Mutating a minibinder against an invasion associated locus B family protein

The target is an invasion associated locus B family protein from Paracoccus.

Target sequence: MKKLGRISIWVMCIALPASSLVTPKAHAWELGKAADSAWTAESSDGIRLRFSCSRGTGRLSMMLTDLSKGADLSAPLASIEASESLMLTIQLPDGRTSRKPIASFNEQGSVAAEIPAGSFDLEAFANGQSLILEDVGTARALFRSGMKGTGAARLAFSERCGI

Starting binder: SIISILRIILSILRIIADYIDDRLDRYFSSNEDNSSANEIIYKIFNGGDDDDEVRRIREDFKLLRILYRLIFRIERLLQ

All structures and binding outcomes described here come from computation, and none from experiment.

1. The first trial makes F45M and D50K. Binder Phe45, in helix 2, rests against the target's loop residues Val136, Gly137 and Ala139, while Asp50 lies in a binder loop with no lasting target contact. The pair is predicted to bind better and becomes the best design so far. Met45 touches only Ala139, and Lys50 stays clear of the target, so the contacts do not explain the gain.

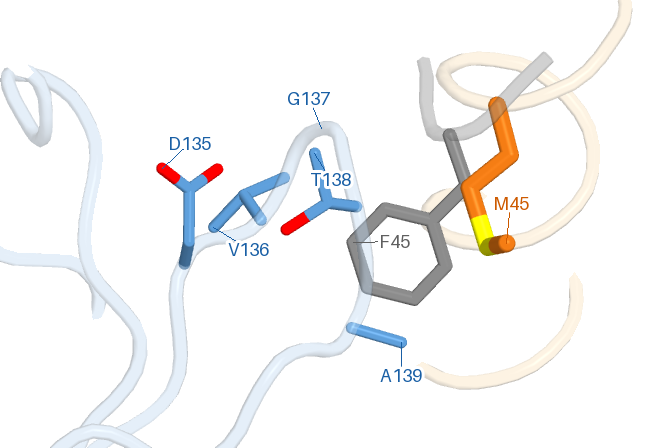
F45M beside target residues Val136 to Ala139, with the old side chain gray, the new one orange and the target's residues blue. Only one of the repeated predictions is pictured each time, with dashes for its possible hydrogen bonds; the text follows the consensus of the predictions, so the two can differ.

2. D21R is combined with E75R. Binder Asp21, in helix 1, forms a salt bridge with target Lys100, hydrogen bonds to Ser119 and touches Pro116; binder Glu75, in helix 3, sits near the like-charged target Glu114. Built from the best design so far, this variant is predicted to be much the weaker binder. It cannot be placed reliably on the target. Arg21 may be repelled by Lys100, though Arg75 could also contribute.

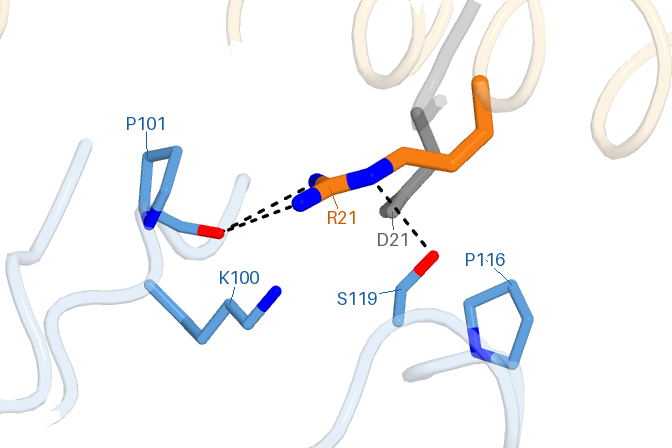
D21R with target Lys100, Pro101, Pro116 and Ser119.

3. Next come D33N and F61I. The binder's loop residue Asp33 has no regular partner, whereas its Phe61, in helix 3, lies across target Ser85, Pro101, Ile102 and Ala103. Predicted binding falls far short of the best design so far. No trustworthy binding arrangement emerges. The likelier cause is Ile61, whose smaller, branched side chain may not cover the patch that the flat ring does.

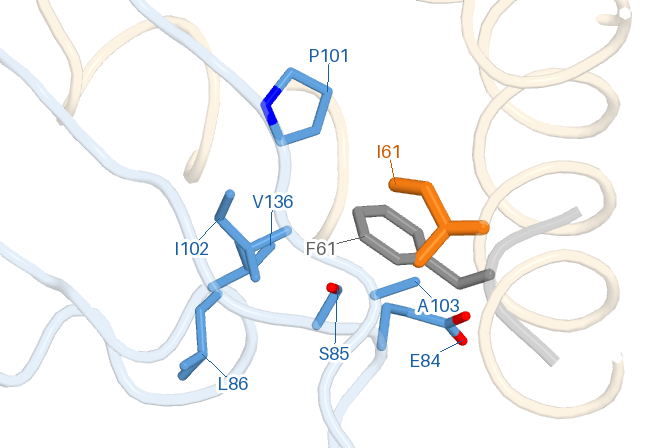
F61I with target Ser85, Pro101, Ile102 and Ala103.

4. This trial pairs L24I with N34D. Binder Leu24, in helix 1, touches target Pro101, and binder Asn34, in helix 2, grazes target Thr97 and Arg99. The mutations push predicted binding downward. The new residues keep the same neighbors, but binder Asp25 no longer lies against target Lys100, and binder Met45 leaves target Ala139. A small shift in how the helices sit may be responsible.

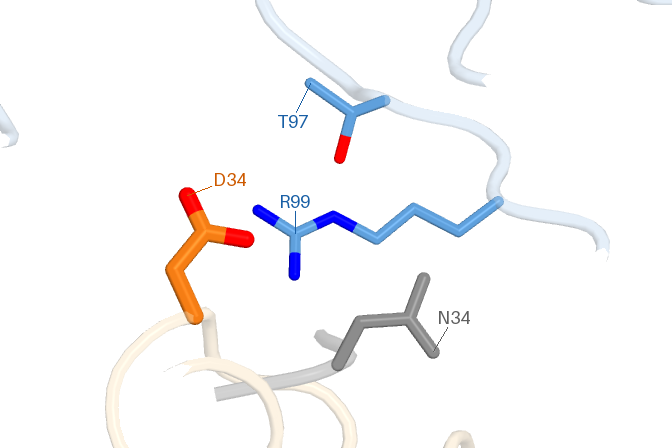
N34D near target Thr97 and Arg99, with the old binder laid onto the new pose.

5. D21H and F61M alter the binder's salt bridge to target Lys100 and its ring over target Pro101 to Ala103. Following these mutations, the target is expected to be bound far more weakly than by the best design so far. The modelled placement is again unreliable. Losing a negative charge and an aromatic surface together may weaken two anchors, but their effects cannot be separated.

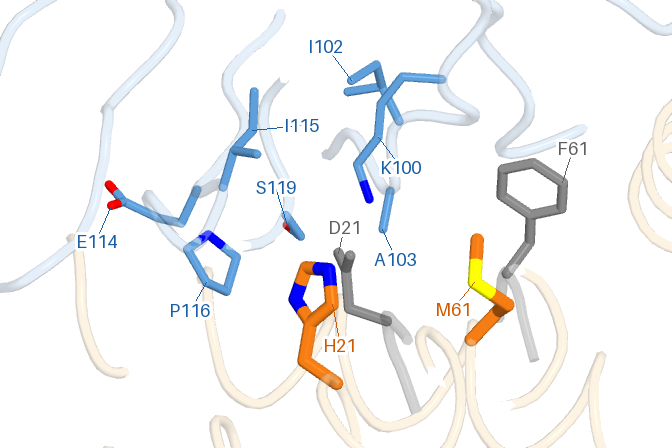
F61M and D21H with target Lys100, Ile102, Ala103, Pro116 and Ser119.

6. R14N accompanies the reversion M45F. Binder Arg14, in helix 1, contacts target Thr57 and the like-charged Arg59, and binder Met45 touches target Ala139. This is probably a neutral change in predicted binding, and it is not kept. Asn14 hydrogen bonds to Arg59, and Phe45 meets target Gly137 and Thr138. Binder Glu75 takes over the salt bridge to Arg59 from binder Asp18, so gains and losses may cancel.

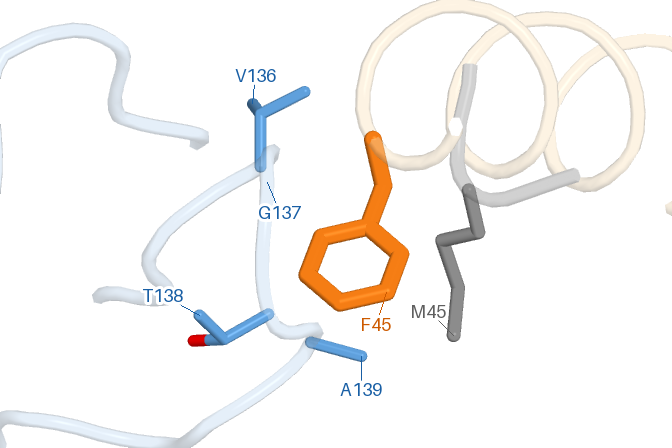
M45F with target Val136, Gly137, Thr138 and Ala139.

7. R65K and Y68N both fall in helix 3. Binder Arg65 forms a salt bridge with target Glu84 and touches Ser104 and Phe105; binder Tyr68 lies against target Phe105, Glu114 and Pro116. The variant is predicted to be the stronger binder and becomes the best design so far. Lys65 retains the salt bridge and the Phe105 contact. Asn68 gives up Pro116 but hydrogen bonds to the backbone of target Ala103 and Glu114. A compact amide suits exposed backbone groups on these strands and may explain the gain, although neither mutation is tested alone.

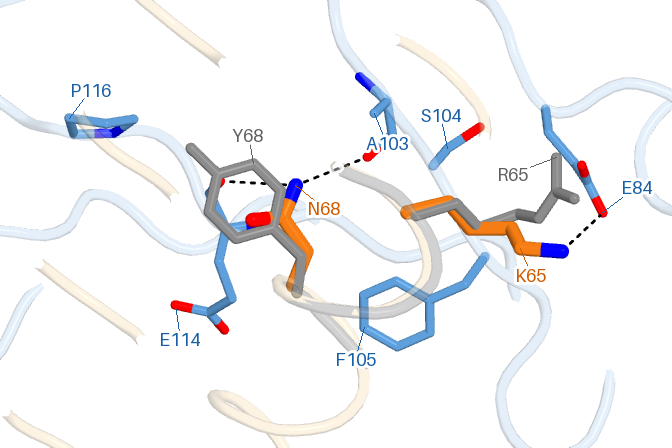
R65K and Y68N with target Glu84, Ala103, Phe105 and Glu114.

8. D18N is made with N46Y. Binder Asp18, in helix 1, forms a salt bridge with target Arg59 and touches Pro116; binder Asn46, in helix 2, has no persistent target contact. Predicted binding parallels that of the best design so far, which stays in place. Asn18 hydrogen bonds to Arg59 and keeps Pro116, binder Ile71 also reaches Arg59, and Tyr46 finds no partner. A neutral hydrogen-bonding group seems adequate at position 18.

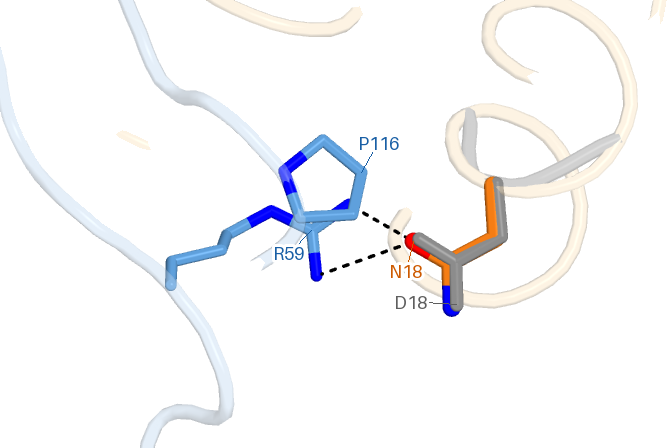
D18N with target Arg59 and Pro116.

9. F61I is now paired with the reversion K65R. Binder Phe61 covers target Ser85 and Pro101 to Ala103, while binder Lys65 pairs with target Glu84 and touches Phe105. Together the mutations lower predicted binding. Ile61 reaches only Ser85. Arg65 hydrogen bonds to the backbone of target Glu84 and Ser104 but makes no salt bridge, and binder Ile44 and Met45 lose their target contacts. The uncovered patch supports the idea that position 61 needs a broad ring, though Arg65 may share the cost.

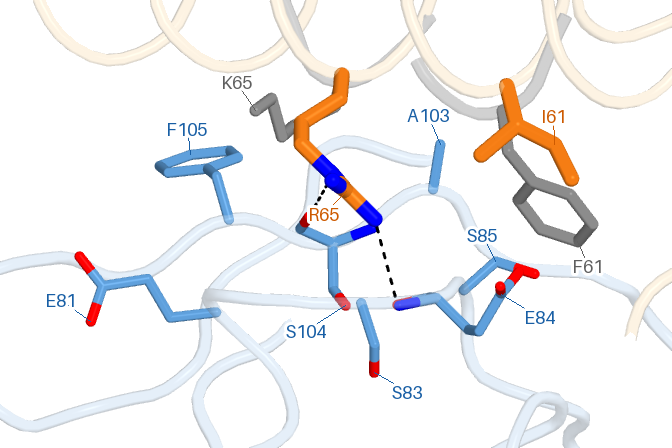
K65R and F61I with target Glu84, Ser85, Ala103, Ser104 and Phe105.

10. D21Q and N46Y replace binder Asp21, the partner of target Lys100, Pro116 and Ser119, and the uninvolved binder Asn46. The target is expected to be bound about as well as by the best design so far, and neither mutation is adopted. Gln21 rests against Lys100 and Pro116 and hydrogen bonds to the backbone of target Pro101; Tyr46 remains unengaged. The new bond may offset the lost salt bridge and Ser119 bond.

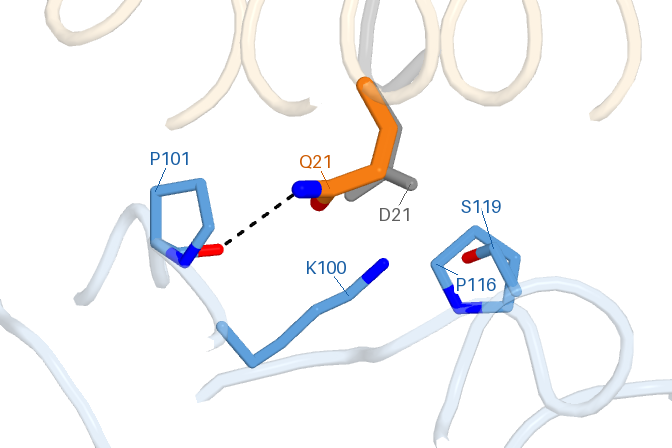
D21Q with target Lys100, Pro101, Pro116 and Ser119.

11. D21Q, at the binder's salt bridge to target Lys100, is next joined by R69K. Binder Arg69, in helix 3, leans on target Phe105. The prediction is for a roughly neutral change, so the pair is set aside. Gln21 again bonds to the target's Pro101 backbone, and Lys69 still touches Phe105. Either long basic side chain can apparently supply that contact.

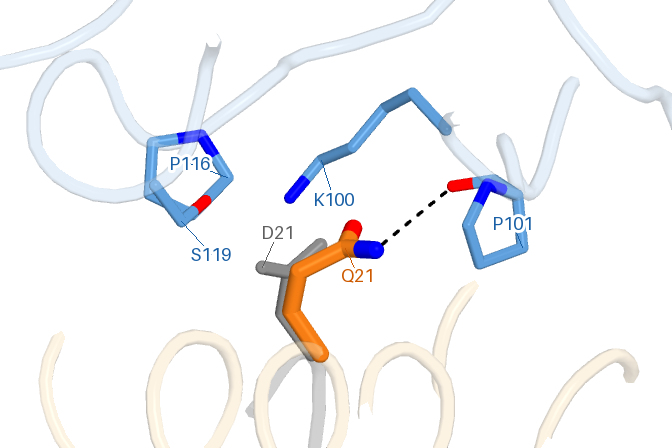
D21Q among target Lys100, Pro101, Pro116 and Ser119.

12. M45F is combined with I71F. Binder Met45 touches target Ala139, and binder Ile71, in helix 3, only brushes target Arg59 and Glu114. Compared with the best design so far, this variant is predicted to be the weaker binder. Phe45 shifts to target Ser85 and Gly137, and Phe71 lies against Arg59. Since M45F was part of a neutral pair in trial 6, the added bulk at position 71 is a plausible cause, though the contacts do not establish it.

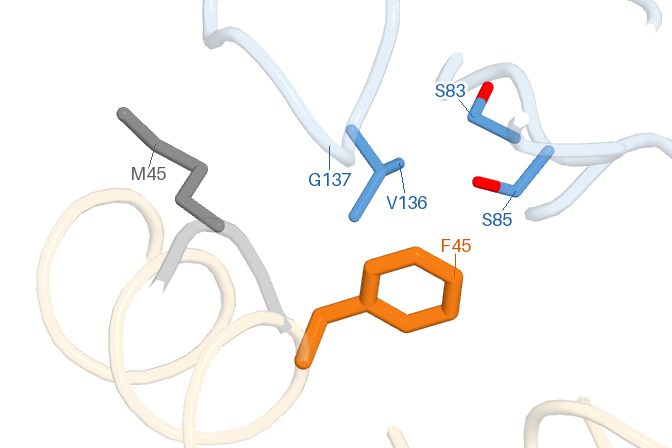
M45F near target Ser85, Val136 and Gly137, with the old binder laid onto the new pose.

13. This trial makes A37P and R69K. Binder Ala37, in helix 2, makes glancing contact with target Arg99, and binder Arg69 meets target Phe105. Predicted binding matches the best design so far, which is retained. Both contacts persist. Proline usually disturbs helices, but it may be tolerated here because it lies near the start of one.

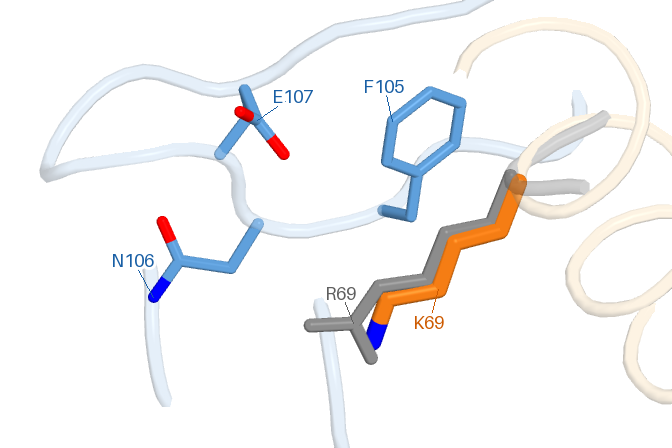
R69K with target Phe105, Asn106 and Glu107.

14. R14I and E75K change two residues that face like charges. Binder Arg14 touches target Thr57 and Arg59, with a backbone hydrogen bond to the latter, and binder Glu75 is near target Glu114. The mutations leave predicted binding about level and are not kept. Ile14 touches only Arg59, while Lys75 forms a salt bridge with Glu114, hydrogen bonds to target Ser61 and touches Thr57. Better charge pairing may be balanced by the losses at position 14, or may count for little at this edge.

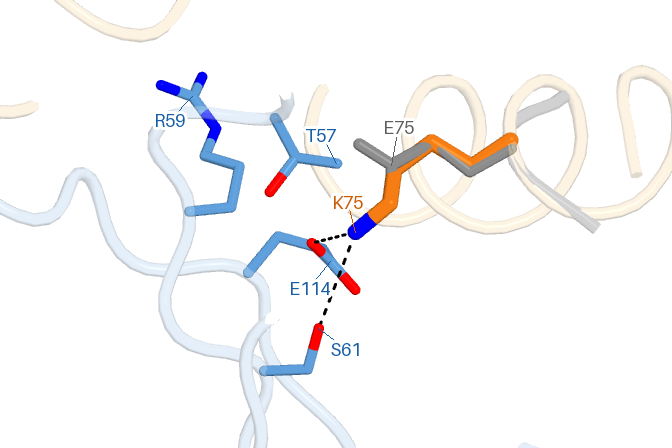
E75K with target Thr57, Arg59, Ser61 and Glu114.

15. I15P and D21Q both lie in helix 1. Binder Ile15 has no sustained target contact, and binder Asp21 engages target Lys100, Pro116 and Ser119. The target is expected to be bound about as well as before, so the best design so far stands. Pro15 stays off the target, and Gln21 repeats its bond to the target's Pro101 backbone. Glutamine's consistent behavior suggests that position 21 can do without a negative charge.

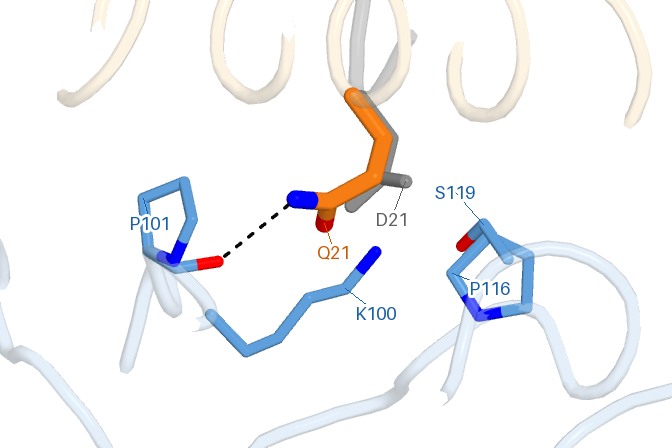
D21Q beside target Lys100, Pro101, Pro116 and Ser119.

16. L24E and N68D introduce two acids. Binder Leu24 now only grazes target Pro101, while binder Asn68 hydrogen bonds to the backbone of target Ala103 and Glu114. The variant is probably a much worse binder, according to the prediction. Glu24 holds no target contact. Asp68 gains a salt bridge with target Arg59 but loses the backbone bonds. Aspartate lacks the amide's hydrogen bond donor and puts negative charge beside Glu114, which may be costly, though Glu24 could also be responsible.

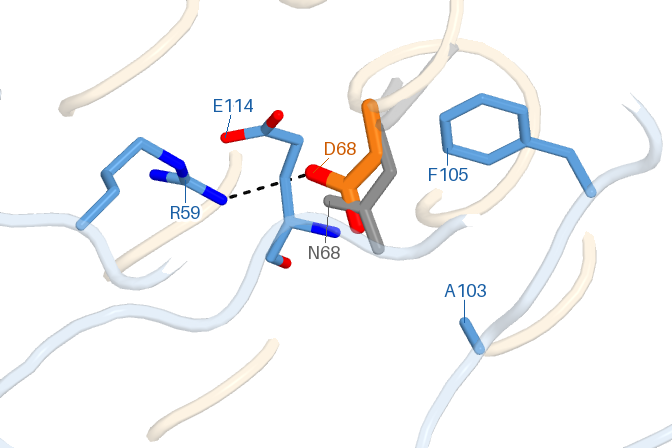
N68D with target Arg59, Ala103, Phe105 and Glu114.

17. D21H and K65H replace the binder's salt bridge partners for target Lys100 and Glu84, respectively. This variant is predicted to bind far more weakly than the best design so far. His21 touches only target Pro116, and binder Asp25 also lets go of Lys100. His65 bonds to the backbone of target Glu84 and Ser104 without forming a salt bridge. Mostly uncharged histidine probably replaces neither ionic pairing, and unlike glutamine at position 21, it leaves Lys100 unattended.

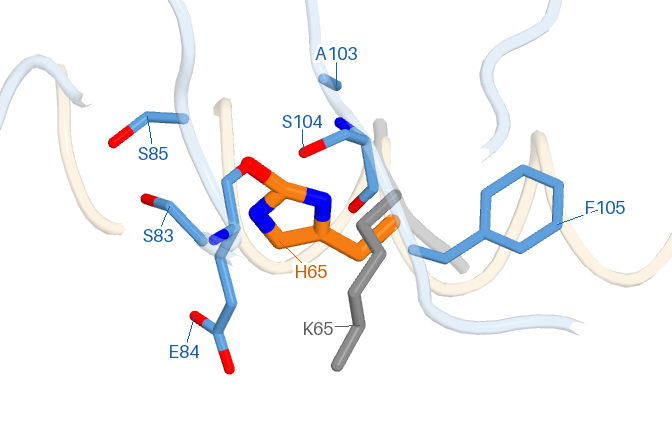
K65H with target Glu84, Ala103, Ser104 and Phe105.

18. L24E is paired with E75F. Binder Leu24 lightly touches target Pro101, and binder Glu75 sits near target Glu114. Predicted binding falls far below that of the best design so far. Phe75 meets target Thr57, but Glu24 again finds no partner. Binder Asp25, Phe28 and Ile44 lose packing against target Lys100, Met87 and Val136, respectively. As L24E appears in two large declines, a charge at this nonpolar position is the likelier cause, though it is never isolated.

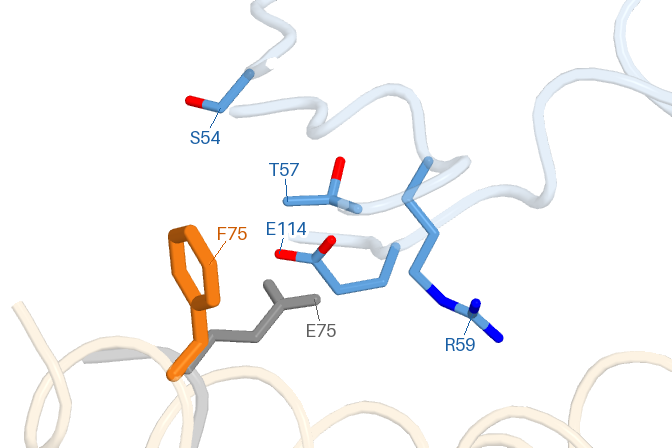
E75F with target Thr57, Arg59 and Glu114.

The best design overall comes from trial 7 and carries F45M, D50K, R65K and Y68N. It is predicted to bind far better than the starting design, with a confidently modelled interface.

Final binder: SIISILRIILSILRIIADYIDDRLDRYFSSNEDNSSANEIIYKIMNGGDKDDEVRRIREDFKLLKILNRLIFRIERLLQ

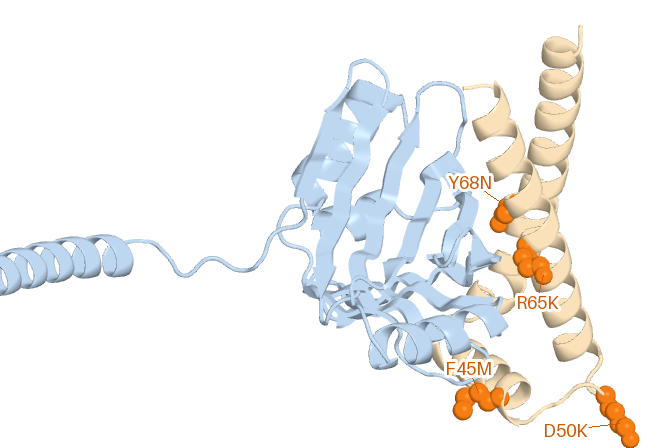
The whole final complex, with the target pale blue, the binder pale orange and the side chains that differ from the start shown as orange spheres.

Because the mutations came in pairs, preferences at single positions are inferences. The predictions favor a nonpolar center, with phenylalanine at binder position 61 over target Pro101 to Ala103 and leucine retained at position 24. Binder Phe28, Leu64 and Phe72, never varied, extend this packing to target Met87, Ala103 and Phe105, while binder Ile44 and Met45 meet the target's Val136 to Ala139 loop.

Around that center, the predictions favor asparagine at binder position 68 to bond with the target backbone, together with lysine at 65 facing target Glu84. Aspartate or glutamine suits position 21, alongside binder Asp25, facing target Lys100. Aspartate or asparagine at 18 serves target Arg59, and arginine or lysine at 69 serves target Phe105. Binder position 14 appears tolerant, and 75 accepts glutamate or lysine.

The predictions argue against arginine or histidine at binder position 21, isoleucine or methionine at 61, and glutamate at 24. With less certainty, they also disfavor isoleucine at 24, histidine at 65, aspartate at 68 and phenylalanine at 71.